A nanobody on a response regulator, one substitution at a time

A single phenylalanine sits at the heart of this site. It lies in a helix of the target, and residues from all three of the nanobody's binding loops, plus one from its framework, gather against it. Around it are glutamates on one side and a mixed patch of lysine, proline, phenylalanine and aspartate on the other.

The target is a response regulator from Psychrosphaera, a member of the family of bacterial signalling proteins that are switched by phosphorylation of an aspartate. The binder is a nanobody, a single antibody domain that reaches its target mostly through three loops, CDR1, CDR2 and CDR3. Everything said here about structure or binding is computed; none of it has been measured.

Target: MKKIKILLVDDEEFNFEMLALSLGERFELCYVSSGQKALQKTIVNKPDILLLDVCMPGIDGYDTCRLLKNTPETSQIPVIMLSGLEAETDKKEGFAAGCDDYVTKPFDMTELIEKIERYTVKKK
Starting nanobody: DVQLVESGGGVVQPGGSLRLSCVASGYTGSILLMGWYRQAPGKEREKVAHIYDDGSTNYADSAKGRFTISRDESKNTVYLQMNSLRPEDTAAYYCRAALSETFQSYWGQGTLVTVSS

This is the structural model for those sequences.
């Protein structure tokens, strides 16, 4: 079977290293360190799903998601936002930006895997 | 509660050596990754070195050839051997660890290293 490709957009390289160690045998992981670079990386890499950190310097996760969803080449790719922000207004902003799911930190890797598989197993 | 406790910092002359230690406790599961970061006054915190659960290592360019990260057999203690220290190595040094079962990392409180004549 072909591995599901994940692109992580997160300004902390440590977070990518954590995911790679936990998920790298199960999934193909790619990484970009900023929202500014996310669109081009997504077009080139063609991931099956994005994991998108909300709190990043410069362009944040909401603006990054808006850009991806308003760009025809990338608009169909599922986006799960990852955030320490639990307020209802923060979740509403994520869904208004077009995310497909919003997961608050901390979460376990089993929960994350289940969500990734939900959005990618059907291969739309 | 997960705790990371650093020790081994102090004042040393240029060219000297220090060995930092960090002990992790209060966690469940296993540790995927431990490492050292440092922050000089007025600067951003930066990676110094990482050690992975398979024993492999990764160093920042500023640390290569002078610093060595290692870990004890229990994998709950990480060390940073710092040789040929320079005034620009003066910083607070922080331990960081990631656990295998959460998308979460933890920081120690830091240990101060001062390199001055």
């Amino acid at each position: 079977m072909k591995k599901i490709k994940i692109l992580l957009v997160d300004d902390e390289e440590f977070n990518f290293e954590m995911l790679a160690l936990s998920l790298g045998e199960r999934f193909e992981l790619c990484y970009v360190s900023s929202g500014q670079k996310a669109l081009q990386k997504t077009i080139v890499n063609k991931p099956d799903i994005l994991l998108l950190d909300v709190c990043m310097p410069g362009i944040d996760g909401y603006d990054t998601c808006r850009l991806l969803k308003n760009t025809p080449e990338t608009s169909q790719i599922p986006v799960i936002m990852l955030s320490g922000l639990e307020a209802e207004t923060d979740k509403k902003e994520g869904f208004a930006a077009g995310c497909d799911d919003y997961v608050t930190k901390p979460f376990d890797m089993t929960e994350l895997i289940e969500k990734i598989e939900r959005y990618t197993v059907k291969k739309k | 509660d997960v705790q990371l406790v650093e020790s081994g910092g102090g004042v040393v002359q240029p060219g000297g050596s220090l060995r930092l230690s960090c002990v992790a406790s209060g966690y469940t599961g296993s540790i995927l990754l431990m490492g050292w970061y440092r922050q000089a006054p007025g600067k951003e915190r930066e990676k110094v070195a990482h050690i992975y659960d398979d024993g492999s290592t990764n160093y920042a360019d500023s640390a290569k050839g002078r610093f060595t990260i290692s870990r004890d057999e229990s994998k709950n203690t990480v060390y940073l051997q710092m040789n040929s220290l320079r005034p620009e190595d003066t910083a607070a040094y922080y331990c960081r660890a990631a656990l295998s079962e959460t998308f979460q990392s933890y920081w120690g409180q830091g240990t101060l290293v001062t390199v001055s004549s």

Numbering runs sequentially along each chain, not by an antibody scheme. The central phenylalanine is the target's F14. In the starting model, the binder's L33, Y37, H50, R96, A98 and S105 all touch it. R96 also forms a salt bridge with the target's E12, while H50 and Y52 hydrogen-bond to its E17. At the far end, the binder's F103 is buried among N15, M18, L19, K105, F107 and M109. Each mutant below is compared with the parent, meaning the best design so far.

What does R96Y do? The mutant ranks lower, so the parent stays. R96, in CDR3, pairs its positive charge with the target's E12 and lies along F14. Tyrosine could still offer a ring to F14, but it has no charge for E12, which probably matters here. The model does not place Y96 with confidence, so its new contacts can't be read.

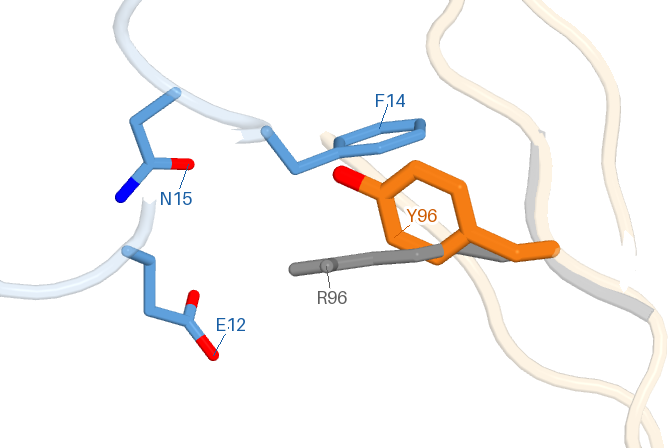
R96Y laid onto the parent's pose, with the target's E12, F14 and N15; the old side chain is gray, the new one orange and the target's residues blue. Throughout, dashed lines are the polar contacts of just the one model drawn; the description keeps to bonds found in a majority of the models.

What if D53L, R96K and Q104V arrive together? Predicted binding is weaker, and none of the three is kept. In the parent, D53 of CDR2 only grazes the target's L21, R96 holds E12, and Q104 of CDR3 rests against P106. None of the replacements is confidently positioned. Lysine keeps the positive charge at 96, so charge loss can't be the explanation there, and the trio doesn't show which change hurts.

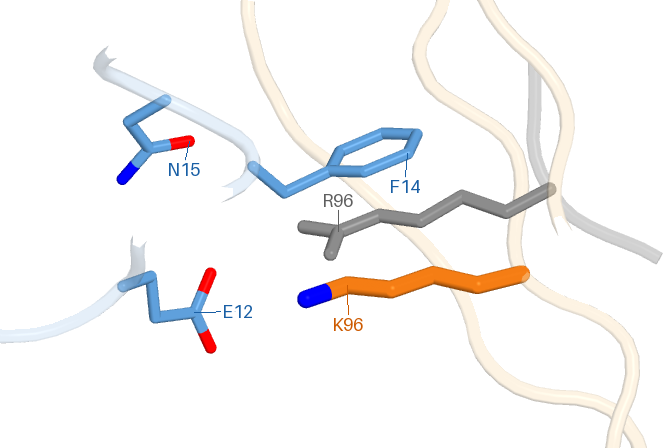
R96K, with the target's E12, F14 and N15.

Can S105 give up its hydroxyl, as in S105A? This mutant is predicted to destabilize the complex, and S105 remains. The residue sits in CDR3 against the target's F14. Alanine is nearly the same size, and its placement is uncertain, so the parent's contacts don't explain why so small a change costs anything.

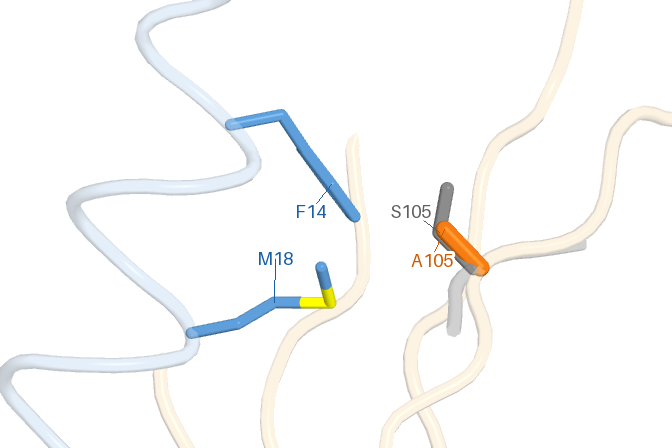
S105A, with the target's F14 and M18.

How does CDR1 take L33P? The modelled interface deteriorates, and the leucine stays. L33 is a greasy side chain lying against the target's F14. Proline is also nonpolar, but its ring restricts the backbone, so it may disturb the loop that presents this position. The model gives no dependable position for P33.

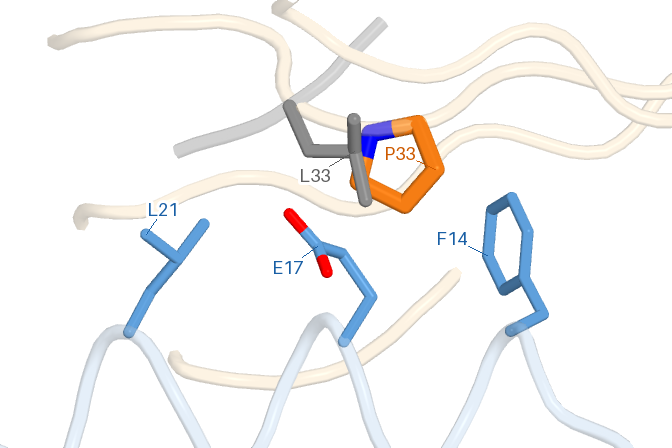
L33P, with the target's F14, E17 and L21.

And L32Y, D53Y and R96I in one step? The triple mutant ranks below the parent, which is retained. L32, in CDR1, had nestled against the target's M18 and L21; D53 had made only slight contact with L21; R96 had bridged to E12. Isoleucine can't carry that charge, a likely handicap, but the two tyrosines changed as well and all three new side chains are poorly resolved. The blame can't be divided.

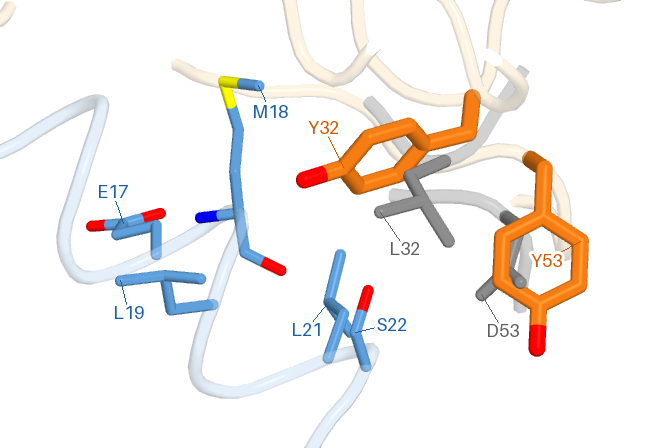
L32Y and D53Y, with the target's E17, M18, L19, L21 and S22.

Does Q104N matter? Hardly: the mutant ranks level with the parent, which is kept. Q104 in CDR3 lies against the target's P106, and N104 does the same. Asparagine is a shorter version of glutamine with the same polar amide, so an even result seems reasonable.

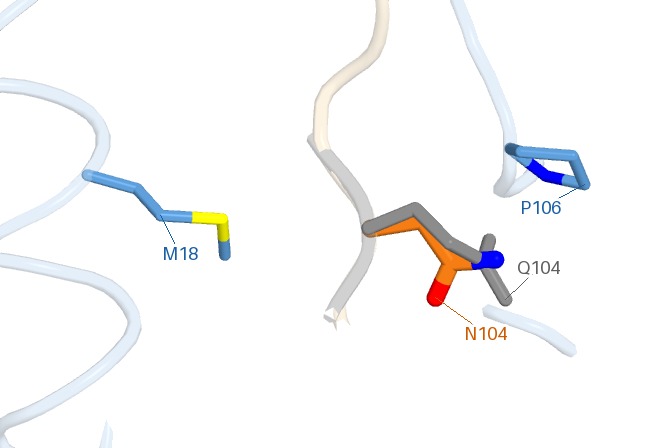
Q104N, with the target's M18 and P106.

What about a full charge reversal, R96D? Predicted binding is weaker, and R96 stays. Where the arginine attracted the target's E12, an aspartate would bring a second negative charge, and the two would be expected to repel. The model doesn't settle on a position for D96, so that repulsion is inferred rather than seen.

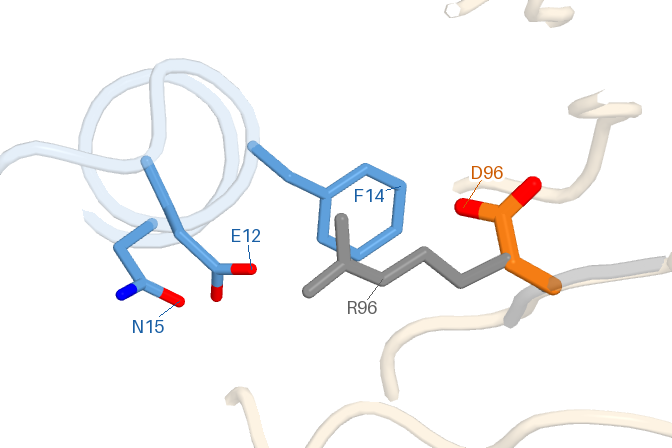
R96D laid onto the parent's pose, with the target's E12, F14 and N15.

Can Y52R, R96I and Q104F work as a set? The set is predicted to destabilize the complex, and the parent goes forward unchanged. Y52, in CDR2, hydrogen-bonds to the target's E17 and covers L21, while R96 serves E12 and Q104 meets P106. An arginine at 52 might suit E17's charge, yet isoleucine at 96 again leaves E12 without a partner. With no reliable placement for any of the three, their effects stay tangled.

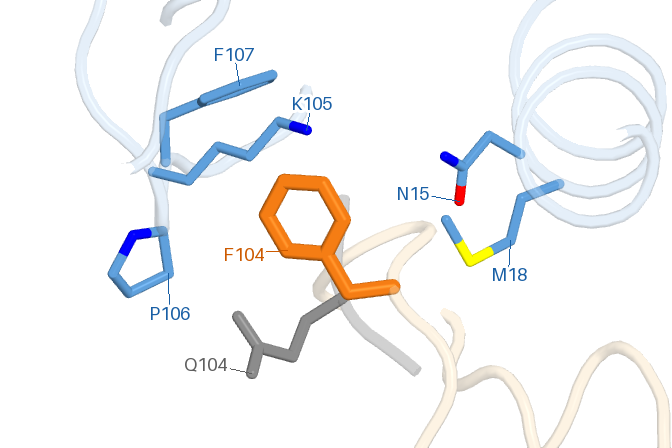
Q104F laid onto the parent's pose, with the target's N15, M18, K105, P106 and F107.

Is there any difference in T102S? None worth the name; the mutant and the parent rank about equally, and T102 stays. This CDR3 residue has only light contact with the target's M18, F107, D108 and M109. S102 is just as lightly engaged, with P106, F107 and M109, and the binder's L33 additionally reaches L21. Serine and threonine are both small and carry a hydroxyl, which fits the lack of change.

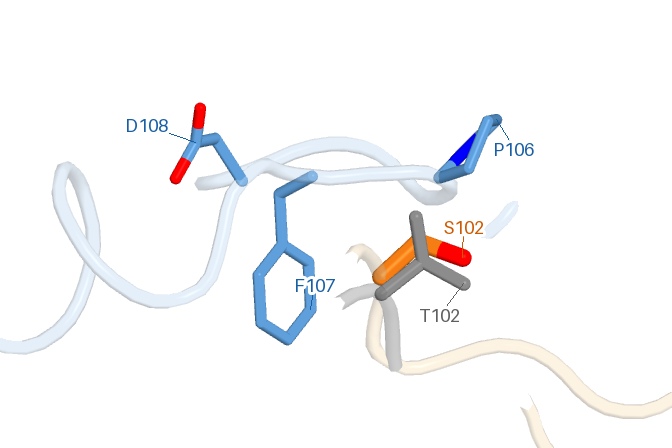
T102S, with the target's P106, F107 and D108.

How do Y52R, A98T and S105D fare together? The modelled interface deteriorates, and none of them is adopted. The parent's Y52 works on E17 and L21, A98 sits against the target's F14 and M18, and S105 against F14. Threonine and aspartate both bring more polarity to a greasy neighbourhood, which may be unwelcome, but the replacements aren't confidently modelled and their shares can't be separated.

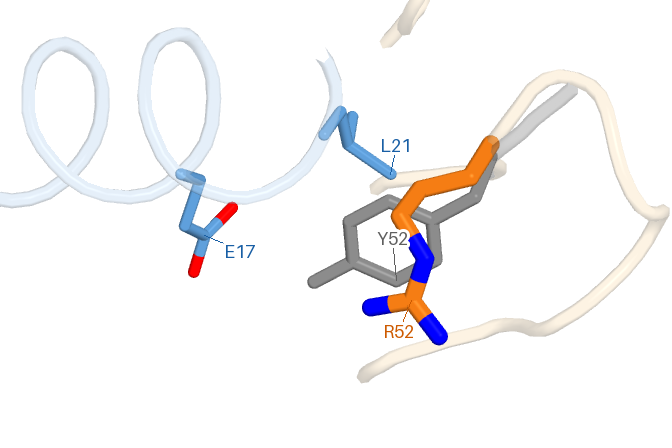
Y52R laid onto the parent's pose, with the target's E17 and L21.

Would a larger ring serve at 52, as in Y52W? On its own, this substitution ranks lower, so the tyrosine holds its place. Y52 combines a hydrogen bond to the target's E17 with contact against E17 and L21. Tryptophan is aromatic too, but bulkier and without the hydroxyl, and either difference could be responsible. W52's own contacts can't be read with confidence.

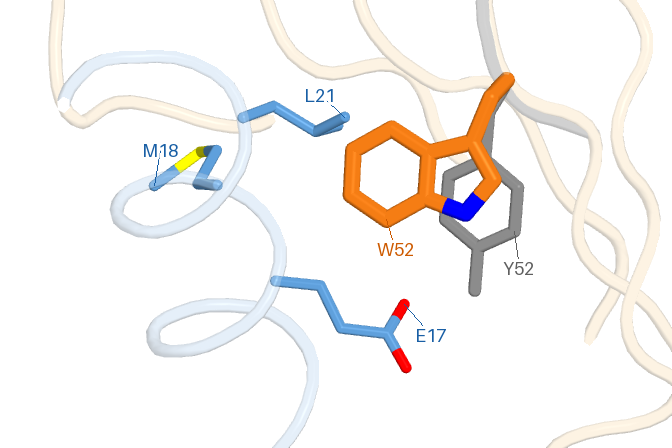
Y52W laid onto the parent's pose, with the target's E17, M18 and L21.

What of Y52H, A98T and S100F? Predicted binding is weaker, and the parent is unchanged. Y52 had its bond to E17, A98 its contact with the target's F14 and M18, and S100 of CDR3 only a faint touch on S22 and M109. Histidine is a smaller ring that may cover L21 less fully. Still, three changes came at once, all with uncertain placement, so no one of them can be singled out.

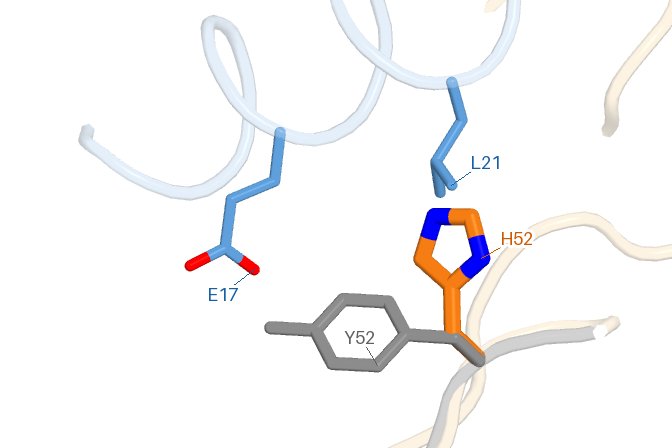
Y52H laid onto the parent's pose, with the target's E17 and L21.

And Y52W, E101K and F103L? This mutant also ranks lower and is set aside. Y52W does so by itself, so it may account for some of the loss. E101 meets the target's M109 through a backbone-to-backbone hydrogen bond, and F103 fills the pocket from N15 to M109 while bonding to F107, backbone to backbone. Leucine is smaller than phenylalanine and lacks its ring, a plausible further cost, but the model places none of the three securely.

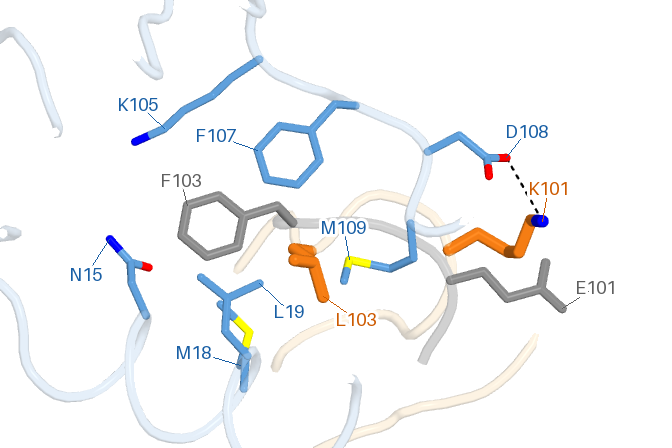
F103L and E101K, with the target's N15, M18, L19, K105, F107, D108 and M109.

What happens with L32Y, L33Y and H50E? The combination is predicted to destabilize the complex, and the parent keeps all three original residues. The leucines had covered the target's M18, L21 and F14; H50, in CDR2, had touched F14 and hydrogen-bonded to E17. A glutamate at 50 would set negative charge near negative charge, which probably doesn't help. The tyrosines may contribute too, and no new side chain is clearly positioned.

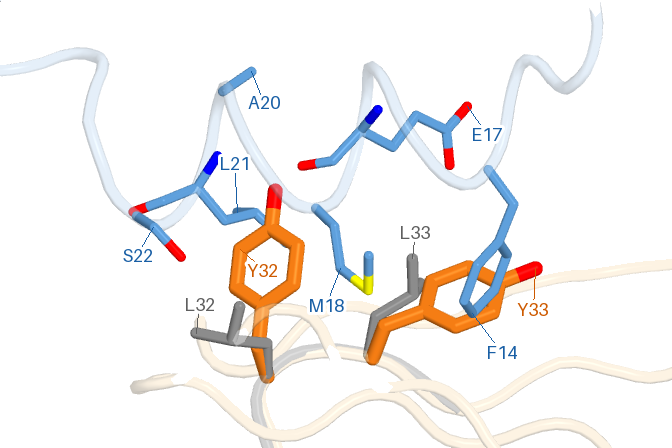
L32Y and L33Y laid onto the parent's pose, with the target's F14, E17, M18, A20, L21 and S22.

Three tyrosines at once, D54Y, F103Y and Q104Y: what do they do? The mutant ranks higher and becomes the new parent, carrying all three. D54, in CDR2, had no steady contact; Y54 now lies against the target's L21. Y103 keeps F103's neighbours, adds L82, and hydrogen-bonds to D10, while Y104 stays against P106. Elsewhere, the binder's N58 gains hydrogen bonds to E13 and E17, and L33 reaches E17. Tyrosine at 103 plausibly helps by adding a polar group to a ring that already fits, though the gain belongs to the trio.

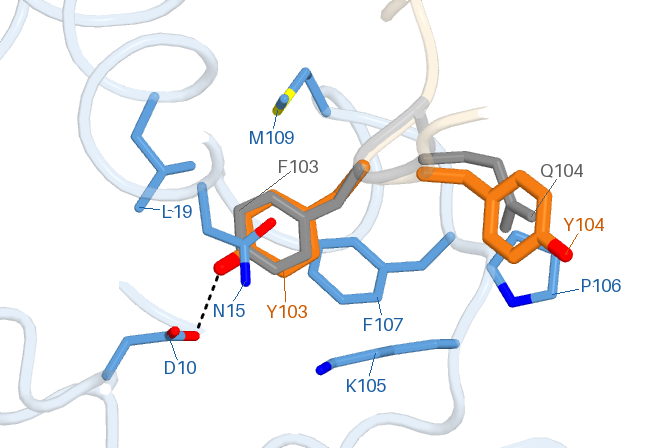
F103Y and Q104Y, with the target's D10, N15, L19, K105, P106, F107 and M109.

From this parent, what does T102K bring? A large gain: the mutant ranks far higher, and K102 is carried forward. T102 had only brushed the target's F107, D108 and M109. The lysine forms a salt bridge with D108, and because the substitution came alone, the improvement is its own. Opposite charges meeting is the likely reason.

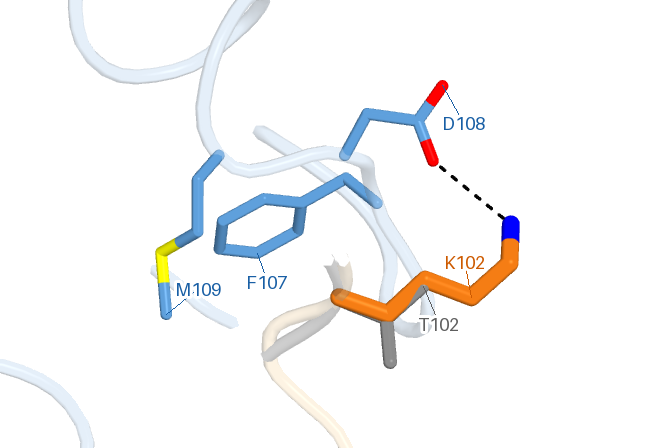
T102K, with the target's F107, D108 and M109.

Now Y54F, S100F and Y104N together? Predicted binding is weaker, and the parent keeps Y54, S100 and Y104. F54 loses the contact that Y54 had with the target's L21, and F100 finds no steady partner, where S100 had at least lightly touched S22 and M109. N104 still rests against P106. Lost contact at 54 may play a part, but the three can't be told apart.

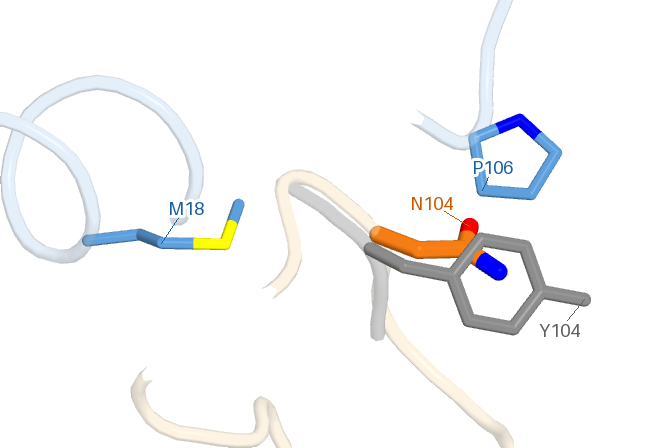
Y104N, with the target's M18 and P106.

Does position 101 need its side chain, or will E101G do? The modelled interface improves, and G101 joins the parent. The hydrogen bond to the target's M109 survives, as it can, since it runs between the two backbones. That shows why the glutamate is dispensable, but the contacts don't explain why glycine ranks higher.

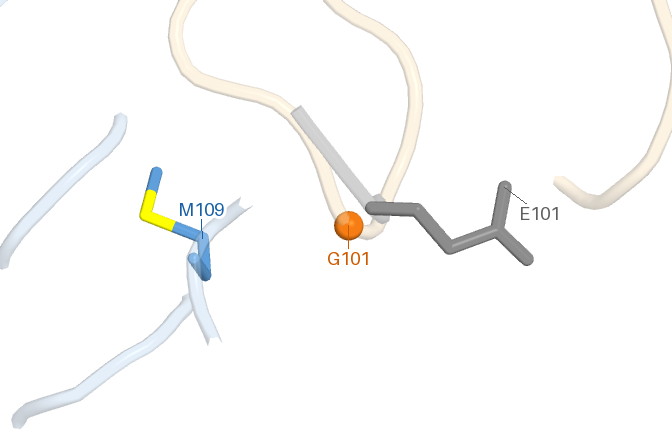
E101G, with the target's M109.

This last mutant is the best design overall, and it ranks far above the starting nanobody. It carries D54Y, E101G, T102K, F103Y and Q104Y.

Final nanobody: DVQLVESGGGVVQPGGSLRLSCVASGYTGSILLMGWYRQAPGKEREKVAHIYDYGSTNYADSAKGRFTISRDESKNTVYLQMNSLRPEDTAAYYCRAALSGKYYSYWGQGTLVTVSS

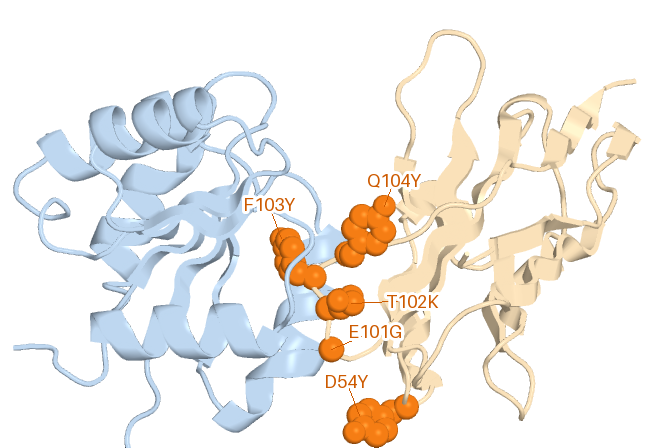
The whole final complex, target pale blue and binder pale orange, with the side chains that differ from the start as orange spheres.

What, then, does this target want from a binder? The predictions favor matching its charges first. Facing E12, they favor arginine at 96: tyrosine and aspartate each rank lower alone, and lysine and isoleucine appear only in losing combinations. Facing D108, they favor lysine at 102, where serine in place of threonine changes nothing. An acidic residue beside the target's glutamates looks like something to avoid; R96D supports this directly, H50E only in company.

Around F14, M18 and L21, the predictions favor keeping the original surface. L33 is better than proline, S105 better than alanine, and Y52, which both covers L21 and bonds to E17, better than tryptophan. L32, H50 and A98 were changed only in groups that ranked lower, so the case for each is weaker.

In the pocket between N15 and M109, a large aromatic residue at 103 appears to suit, with tyrosine adding a bond to D10, though its benefit was never isolated. Position 104 needs only to rest against P106: glutamine and asparagine rank alike, and tyrosine's own value is unsettled. So is that of Y54, whose contact with L21 is not among the final model's main ones. At 101, the backbone does the bonding, and glycine is favored over glutamate.